# Tuning a minibinder against a Streptomyces acyl carrier protein

The target is an acyl carrier protein from Streptomyces.

Target sequence: MNQLTYTDLKALILACRSDLEELFESGDLSDTTFDEIDFDSLSRTELAEKINDSSGKEIPDDIVFEAATPRVLLEKVNAYLTGT

Starting binder, the first reference: MRMRVKARLVELVGIRKEVAEGDKELRKALVRAIDAYRAARSEEELIAIYRRLEPIEKILEAMKAEKENQ

Predicted starting complex, target first:
Amino acid sequence: MNQLTYTDLKALILACRSDLEELFESGDLSDTTFDEIDFDSLSRTELAEKINDSSGKEIPDDIVFEAATPRVLLEKVNAYLTGT
Amino acid sequence: MRMRVKARLVELVGIRKEVAEGDKELRKALVRAIDAYRAARSEEELIAIYRRLEPIEKILEAMKAEKENQ
Repeated sequence: MNQLTYTDLKALILACRSDLEELFESGDLSDTTFDEIDFDSLSRTELAEKINDSSGKEIPDDIVFEAATPRVLLEKVNAYLTGT
Repeated sequence: MRMRVKARLVELVGIRKEVAEGDKELRKALVRAIDAYRAARSEEELIAIYRRLEPIEKILEAMKAEKENQ
């Protein structure tokens, strides 16, 4: 299993919240918290499903719900995928 | 009606995470409802979504009750 890239994760986030497209174009959001962009529990649930569909694995929900930023989320997802 | 559907979805997502973490089919069902909620443009669509949440709610409430008895 290959790793997700930041570009992959960005696309999945935008699939949940297309309104964020301009914000992602204006800068790097890797260290912006999901709380700062109003990424709520519904969006996190959607994102978890999209990550699982994209990776072909069942990533533990805790990874997606507890990651504060896209950088942390990407790191933890990739750690799970490579440690399987 | 929109706020009622959202509030119910938030509640059910929380219950699923609490008592049915790892239940992939319930997550998928909730995601489909979330997608419909985001796409809904009319009160009729929102009412239909609210009704579709009833079977999911019954399942999650039953699982919550079972976990509390164990």

All structures and binding outcomes here are computed predictions, untested by experiment.

## Helix 2 and its neighbouring helices

What happens when binder helix 2 takes R27G and I34L together?

Result: The pair is predicted to be deleterious. Arg27 forms salt bridges with target Glu49, Glu58 and Asp61, while Ile34 rests against target Leu42, Thr45 and Glu46. The variant docks differently, with Gly27 grazing target Leu42 and Leu34 lying against Ser41 and Leu42. Either substitution could be responsible.

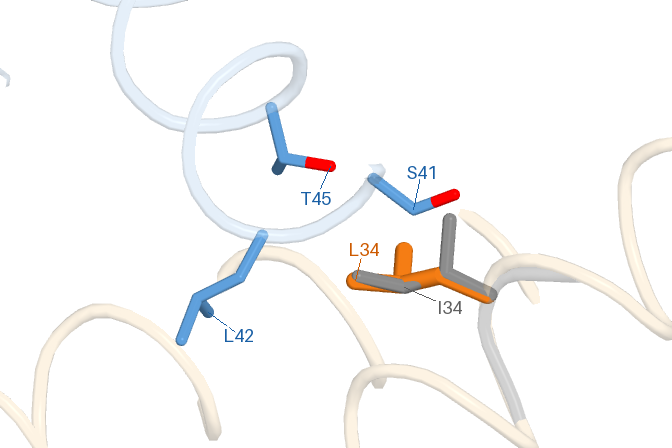
I34L near target Ser41, Leu42 and Thr45, with the old binder laid onto the new pose (old side chain gray, new orange, target blue). In every panel, a dashed line is a polar contact in that particular model; some don't hold up in repeat predictions, and the text doesn't count them.

Does K24R, early in helix 2, make a difference?

Result: It is predicted to be neutral, and the reference stays. Arg24 keeps the lysine's contact with target Glu58 and adds a salt bridge to it. Exposed charge pairs compete with water, which may explain the lack of gain.

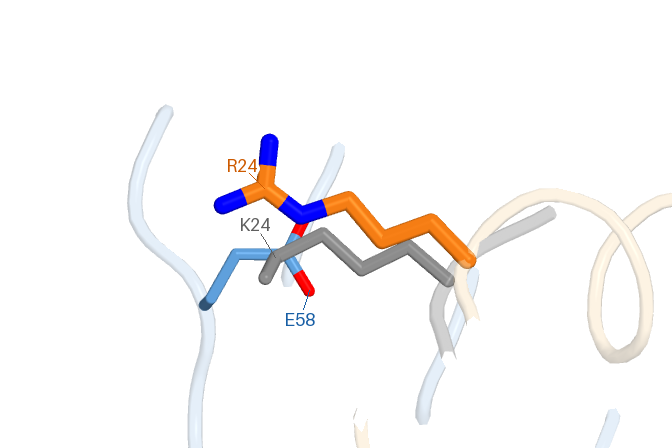
K24R beside target Glu58.

What about shortening an acidic side chain in helix 3 with E68D?

Result: Predicted binding is about the same, so Glu68 remains. Neither side chain has a lasting contact with the target, although binder Arg27 gains packing against target Glu49.

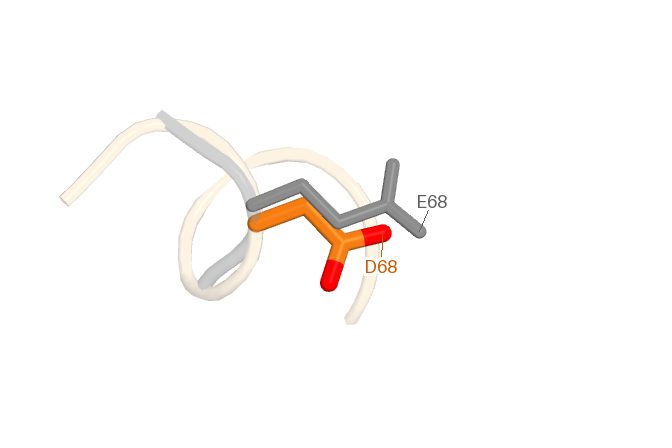
E68D, with no target residue near enough to draw.

How does an aromatic ring in helix 2, I34Y, fare?

Result: This variant is expected to be a much weaker binder. Ile34 fits against target Leu42, Thr45 and Glu46, whereas the tyrosine variant cannot be placed reliably. The ring is probably too bulky for this spot.

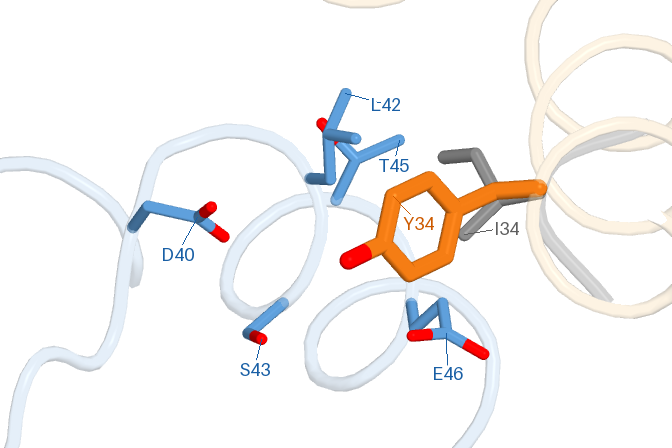
I34Y laid onto the earlier pose, among target Asp40, Leu42, Ser43, Thr45 and Glu46.

What if K17L trades a charge in helix 1 for a hydrophobic side chain?

Result: The substitution is predicted to be beneficial, and this variant becomes the reference. Lys17 pairs with target Asp62 and touches Phe65. Leu17 gives up the salt bridge and nestles against target Asp61 and Phe65, plausibly offering the aromatic ring a better nonpolar partner. Binder Glu21 also gains a hydrogen bond to the Asp62 backbone, while binder Val13 leaves target Leu42.

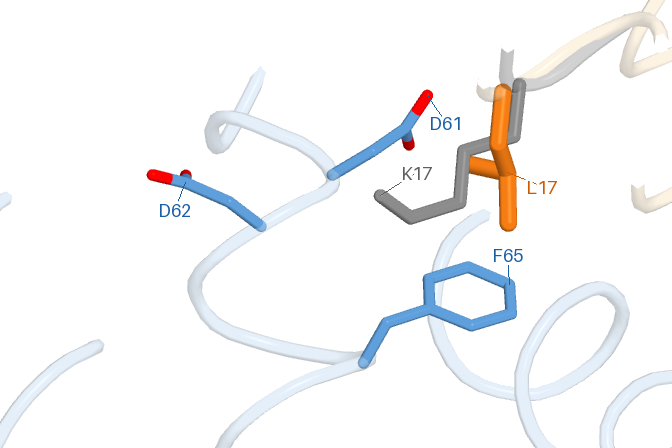
K17L with target Asp61, Asp62 and Phe65.

Does the choice of basic residue matter in K28R, on helix 2?

Result: The exchange is predicted to be neutral and is not kept. Lys28 already pairs with target Glu49. Arg28 retains that bridge, leans on Glu49 and reaches target Asp53. Other contacts come and go, including the loss of the bridge from binder Arg27 to target Glu58, so the effects may cancel.

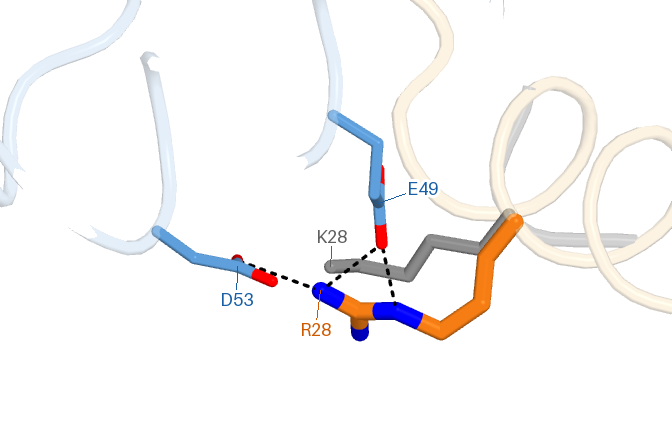
K28R facing target Glu49 and Asp53.

What follows from L9D in helix 1, with K28H and R38K in helix 2?

Result: The combination is predicted to be strongly deleterious. In the reference, Leu9 covers target Leu42, Lys28 pairs with target Glu49, and Arg38 bonds to target Ser43 and Glu46. No dependable docking emerges for the variant. An acid against a nonpolar patch is a plausible cost, but the individual effects cannot be separated.

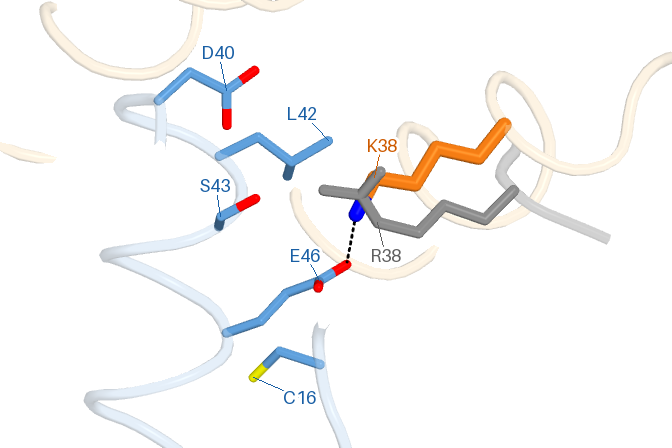
R38K with target Cys16, Asp40, Leu42, Ser43 and Glu46.

## Around the binder's first loop

How do R16Y in helix 1, E21S in the loop and K28R in helix 2 act together?

Result: The variant is expected to be a stronger binder, and all three substitutions enter the reference. Tyr16 replaces arginine's salt bridge to target Asp61 with packing and a hydrogen bond. Ser21 also hydrogen-bonds to Asp61, and removes a negative charge from beside target Asp61 and Asp62. Arg28 adds a bridge to target Asp53, while binder Arg27 loses its bridge to Asp61. Since K28R alone is neutral, the gain probably involves position 16, position 21 or both.

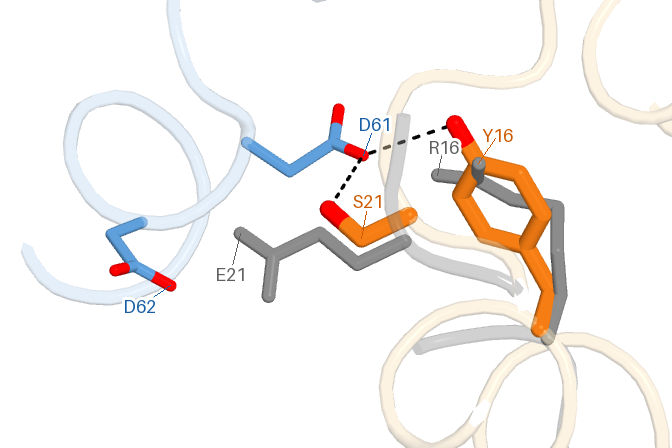
E21S and R16Y near target Asp61 and Asp62.

What does an extra methyl group in the loop, S21T, do?

Result: It is predicted to be deleterious, so Ser21 stays. Both side chains hydrogen-bond to target Asp61, but binder Leu17 loses its packing there as Arg27 regains its bridge. The branched threonine may disturb the local fit.

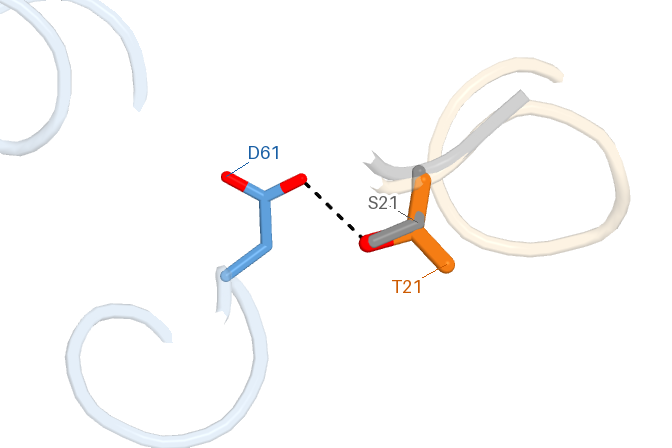
S21T beside target Asp61.

## Helix 2 and the target's acidic face

What comes of R28K and R32N in helix 2, plus P55E in helix 3?

Result: Together they are predicted to be neutral, and none is retained. Arg28 bridges to target Glu49 and Asp53, whereas Lys28 only brushes Glu49. Binder positions 32 and 55 have no persistent target contact before or after. The bridges from position 28 therefore seem dispensable here.

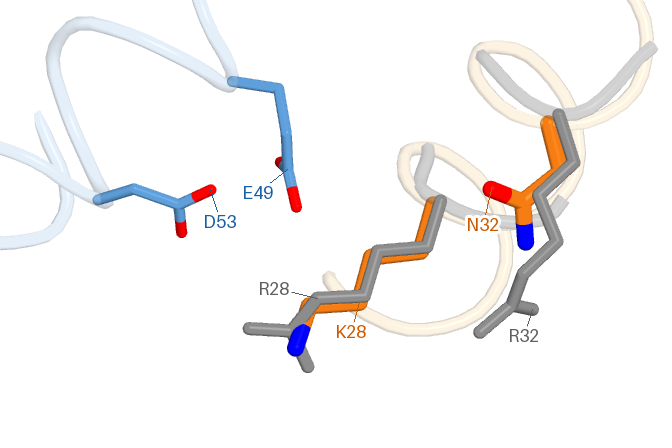
R28K and R32N with target Glu49 and Asp53.

How does helix 2 respond when R27Y and R38S replace two arginines?

Result: Much weaker binding is expected. Arg27's bridges to target Glu49 and Glu58 disappear, as do Arg38's bonds to target Ser43 and Glu46. The binder settles in another orientation, with Tyr27 hydrogen-bonding to target Asp40 and touching Leu42, and Ser38 disengaged. Losing positive charge opposite an acidic surface is a likely cause.

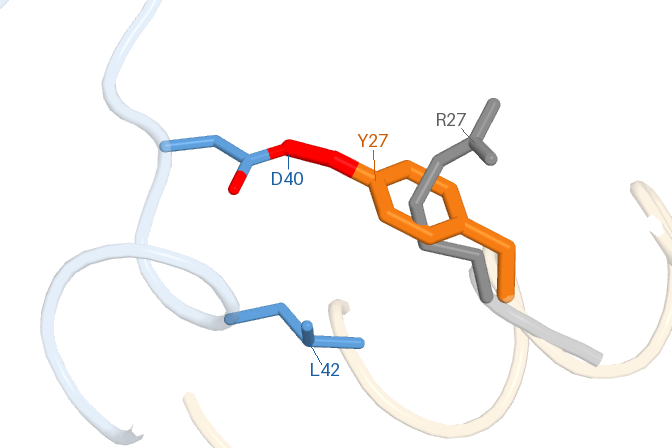
R27Y near target Asp40 and Leu42, with the old binder laid onto the new pose.

And what of R27K, V31A and I34H, along one face of helix 2?

Result: This set is predicted to be strongly deleterious. In the reference, Arg27 holds target Glu49 and Glu58, while Val31 and Ile34 pack along the target helix around Thr45. The variant's placement is too uncertain to read contacts from. Keeping a positive charge at 27 is not enough in this combination, perhaps because the nonpolar packing changes too.

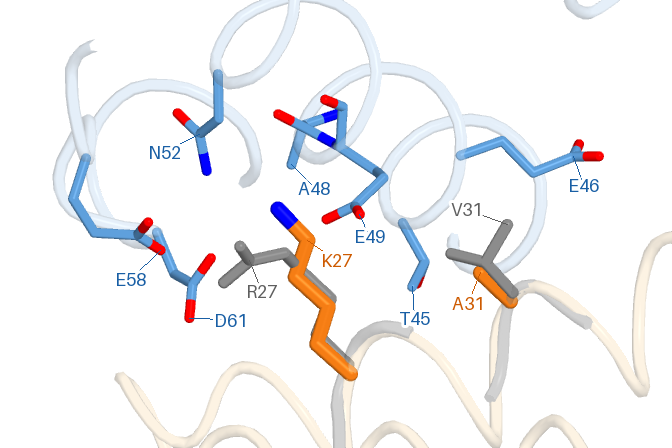
R27K and V31A laid onto the earlier pose, near target Thr45, Glu46, Glu49, Glu58 and Asp61.

What if histidine enters both the loop and helix 2, through G22H and R38H?

Result: The variant is expected to be a far weaker binder. The Gly22 backbone hydrogen-bonds to target Asp61; His22 does not, and binder Ser21 loses its bond there too. His38 merely skims target Glu46, without arginine's salt bridge or its bond to Ser43. New contacts from binder Arg27 to Asp61 and binder Tyr37 to target Leu42 evidently do not compensate. Either site could account for the drop.

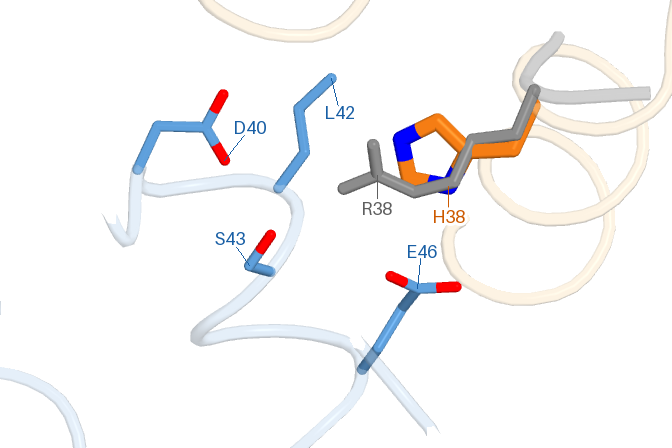
R38H among target Asp40, Leu42, Ser43 and Glu46.

What does R27N in helix 2 do by itself?

Result: It is predicted to be strongly deleterious. The short, uncharged Asn27 hardly reaches target Glu49, and arginine's bridges to Glu49 and Glu58 vanish. Binder Arg28 also loses its bridge to Glu49, and Tyr16 its packing on target Asp61. This isolates position 27 and suggests that its reach and charge support the surrounding interface.

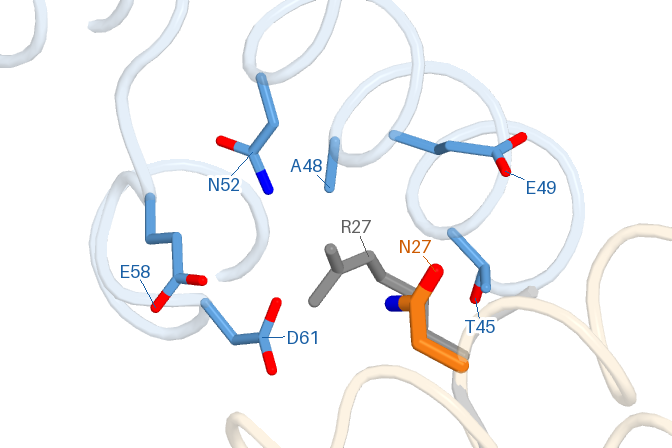
R27N with target Thr45, Glu49, Glu58 and Asp61.

## Around target Leu42, Glu46 and Glu58

How does replacing two acids, with D35Q in helix 2 and E61R in helix 3, turn out?

Result: The pair is predicted to be beneficial and is carried forward. Binder Asp35 sits near the similarly charged target Glu46, whereas neutral Gln35 lightly touches target Glu46 and Lys50. Binder Ile34 and Arg38 lose their packing on Glu46. Relief of repulsion is a reasonable explanation. Binder position 61 has no regular target contact in either form, but its charge reversal could help at a distance.

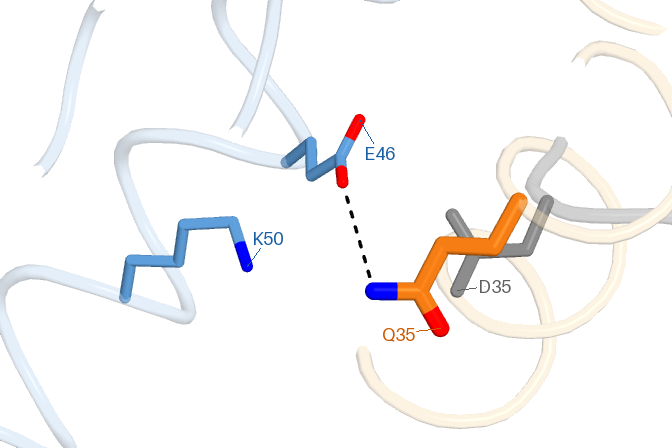
D35Q near target Glu46 and Lys50.

What is the effect of a smaller ring late in helix 2, Y37H?

Result: This variant is expected to be a stronger binder and takes over as the reference. Tyr37 only grazes target Leu42, and His37 makes no consistent contact, so its own contacts do not explain the gain. The effect may be indirect: binder Gln35 now rests on target Glu46, and binder Arg38 moves its hydrogen bond from target Ser43 to the Cys16 backbone.

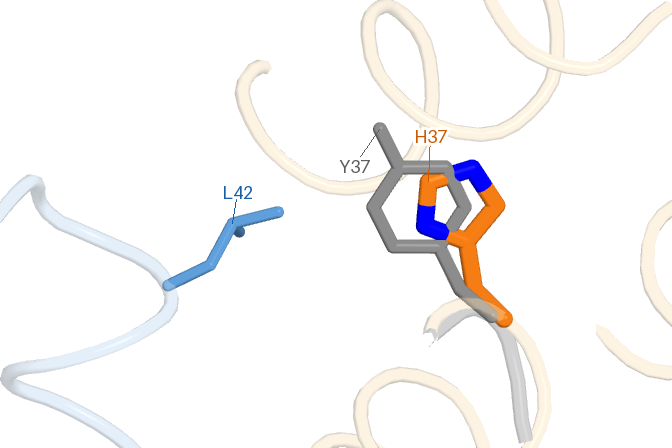
Y37H with target Leu42.

What happens with K6E and L17K in helix 1, alongside R27E in helix 2?

Result: The trio is predicted to be strongly deleterious. In the reference, Lys6 pairs with target Asp40, Leu17 lies against target Asp61 and Phe65, and Arg27 pairs with target Glu49 and Glu58. The variant yields no trustworthy arrangement. The charge reversals would set acid against acid, and L17K undoes an earlier gain, so all three may contribute.

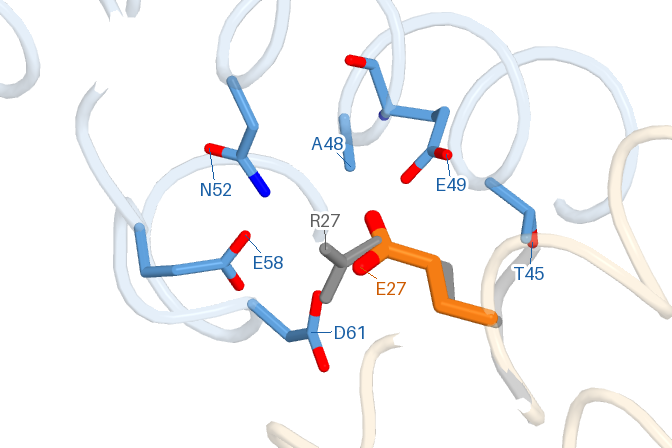
R27E laid onto the earlier pose, near target Thr45, Glu49, Glu58 and Asp61.

How do K24E and Q35D, toward opposite ends of helix 2, fare?

Result: A much weaker binder is expected. Glu24 still touches target Glu58, as lysine does, but now shares its charge. Asp35 trades glutamine's hydrogen bond and packing with target Glu46 for another close approach of negative charges. Binder Arg38 loses its bond to target Cys16, although Ile34 regains contact with Glu46. Repulsion at either or both sites is the likely cost.

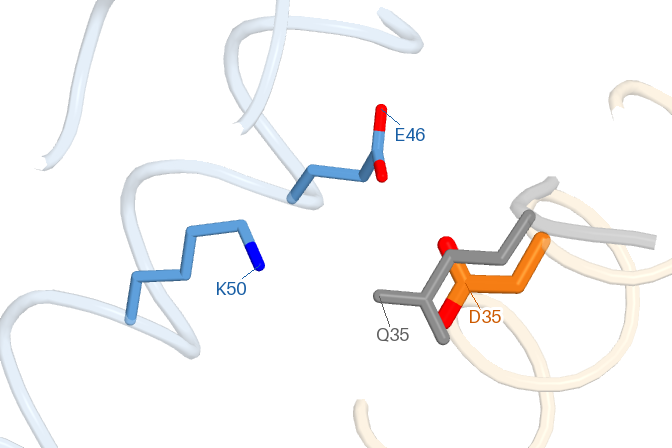
Q35D near target Glu46 and Lys50.

Does trimming one carbon from helix 2 with I34V matter?

Result: The substitution is predicted to be strongly deleterious. Ile34 covers target Leu42 and Thr45, while Val34 meets Leu42 and Glu46. Binder Val31 loses its packing on Glu46, Gln35 loses its hydrogen bond there, and Arg27 switches from target Glu58 to Asp61. Taken with I34Y, this suggests a site that tolerates little change in size in either direction.

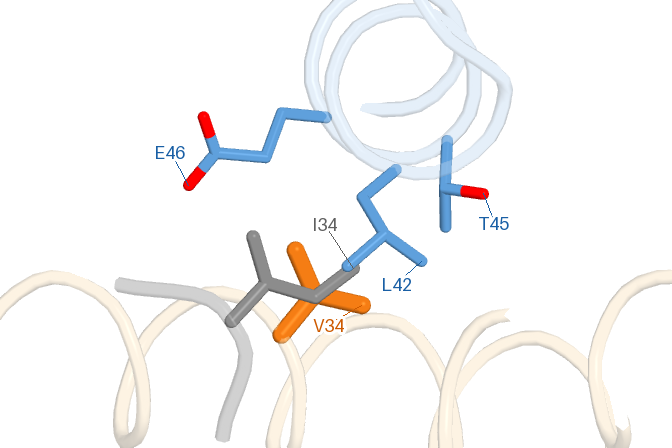
I34V with target Leu42, Thr45 and Glu46.

## The whole interface

The best design carries R16Y, K17L, E21S, K28R, D35Q, Y37H and E61R. It is expected to be a much stronger binder than the start, and its interface is modelled with confidence.

Final binder: MRMRVKARLVELVGIYLEVASGDKELRRALVRAIQAHRAARSEEELIAIYRRLEPIEKILRAMKAEKENQ

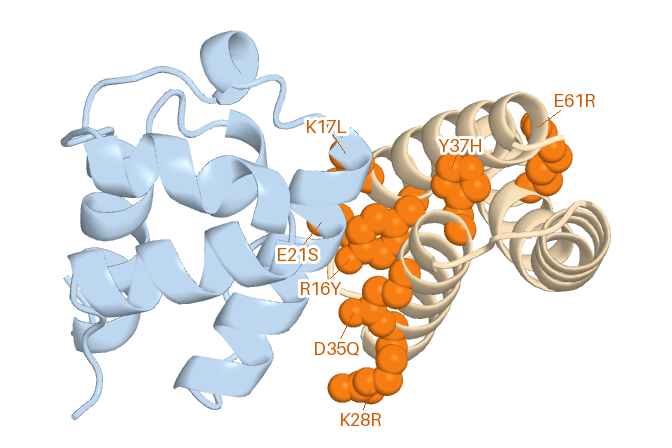
The final complex, with the target pale blue, the binder pale orange and side chains that differ from the start as orange spheres.

The predictions favor nonpolar packing bordered by basic and neutral polar side chains. Binder Leu9, Val10, Val31 and Ile34 cover the target helix around Leu42 and Thr45, while binder Val13 and Leu17 meet target Phe65. Single substitutions support isoleucine at 34 and leucine at 17.

Against the target's acids, the clearest preference is for binder Arg27, which spans Glu49 and Glu58. Binder Arg38, opposite Glu46, also looks important, though it is only ever changed alongside other residues. Neutral hydrogen-bond donors complete the interface: binder Tyr16, Ser21 and the Gly22 backbone around target Asp61, and binder Gln35 at Glu46. Lysine and arginine serve about equally at binder positions 24 and 28, and histidine is preferred to tyrosine at 37.

The predictions argue against acidic binder residues facing the target's acids, as at 21, 24, 27 and 35, and against threonine at 21, a short uncharged side chain at 27, or a larger or smaller residue in place of Ile34.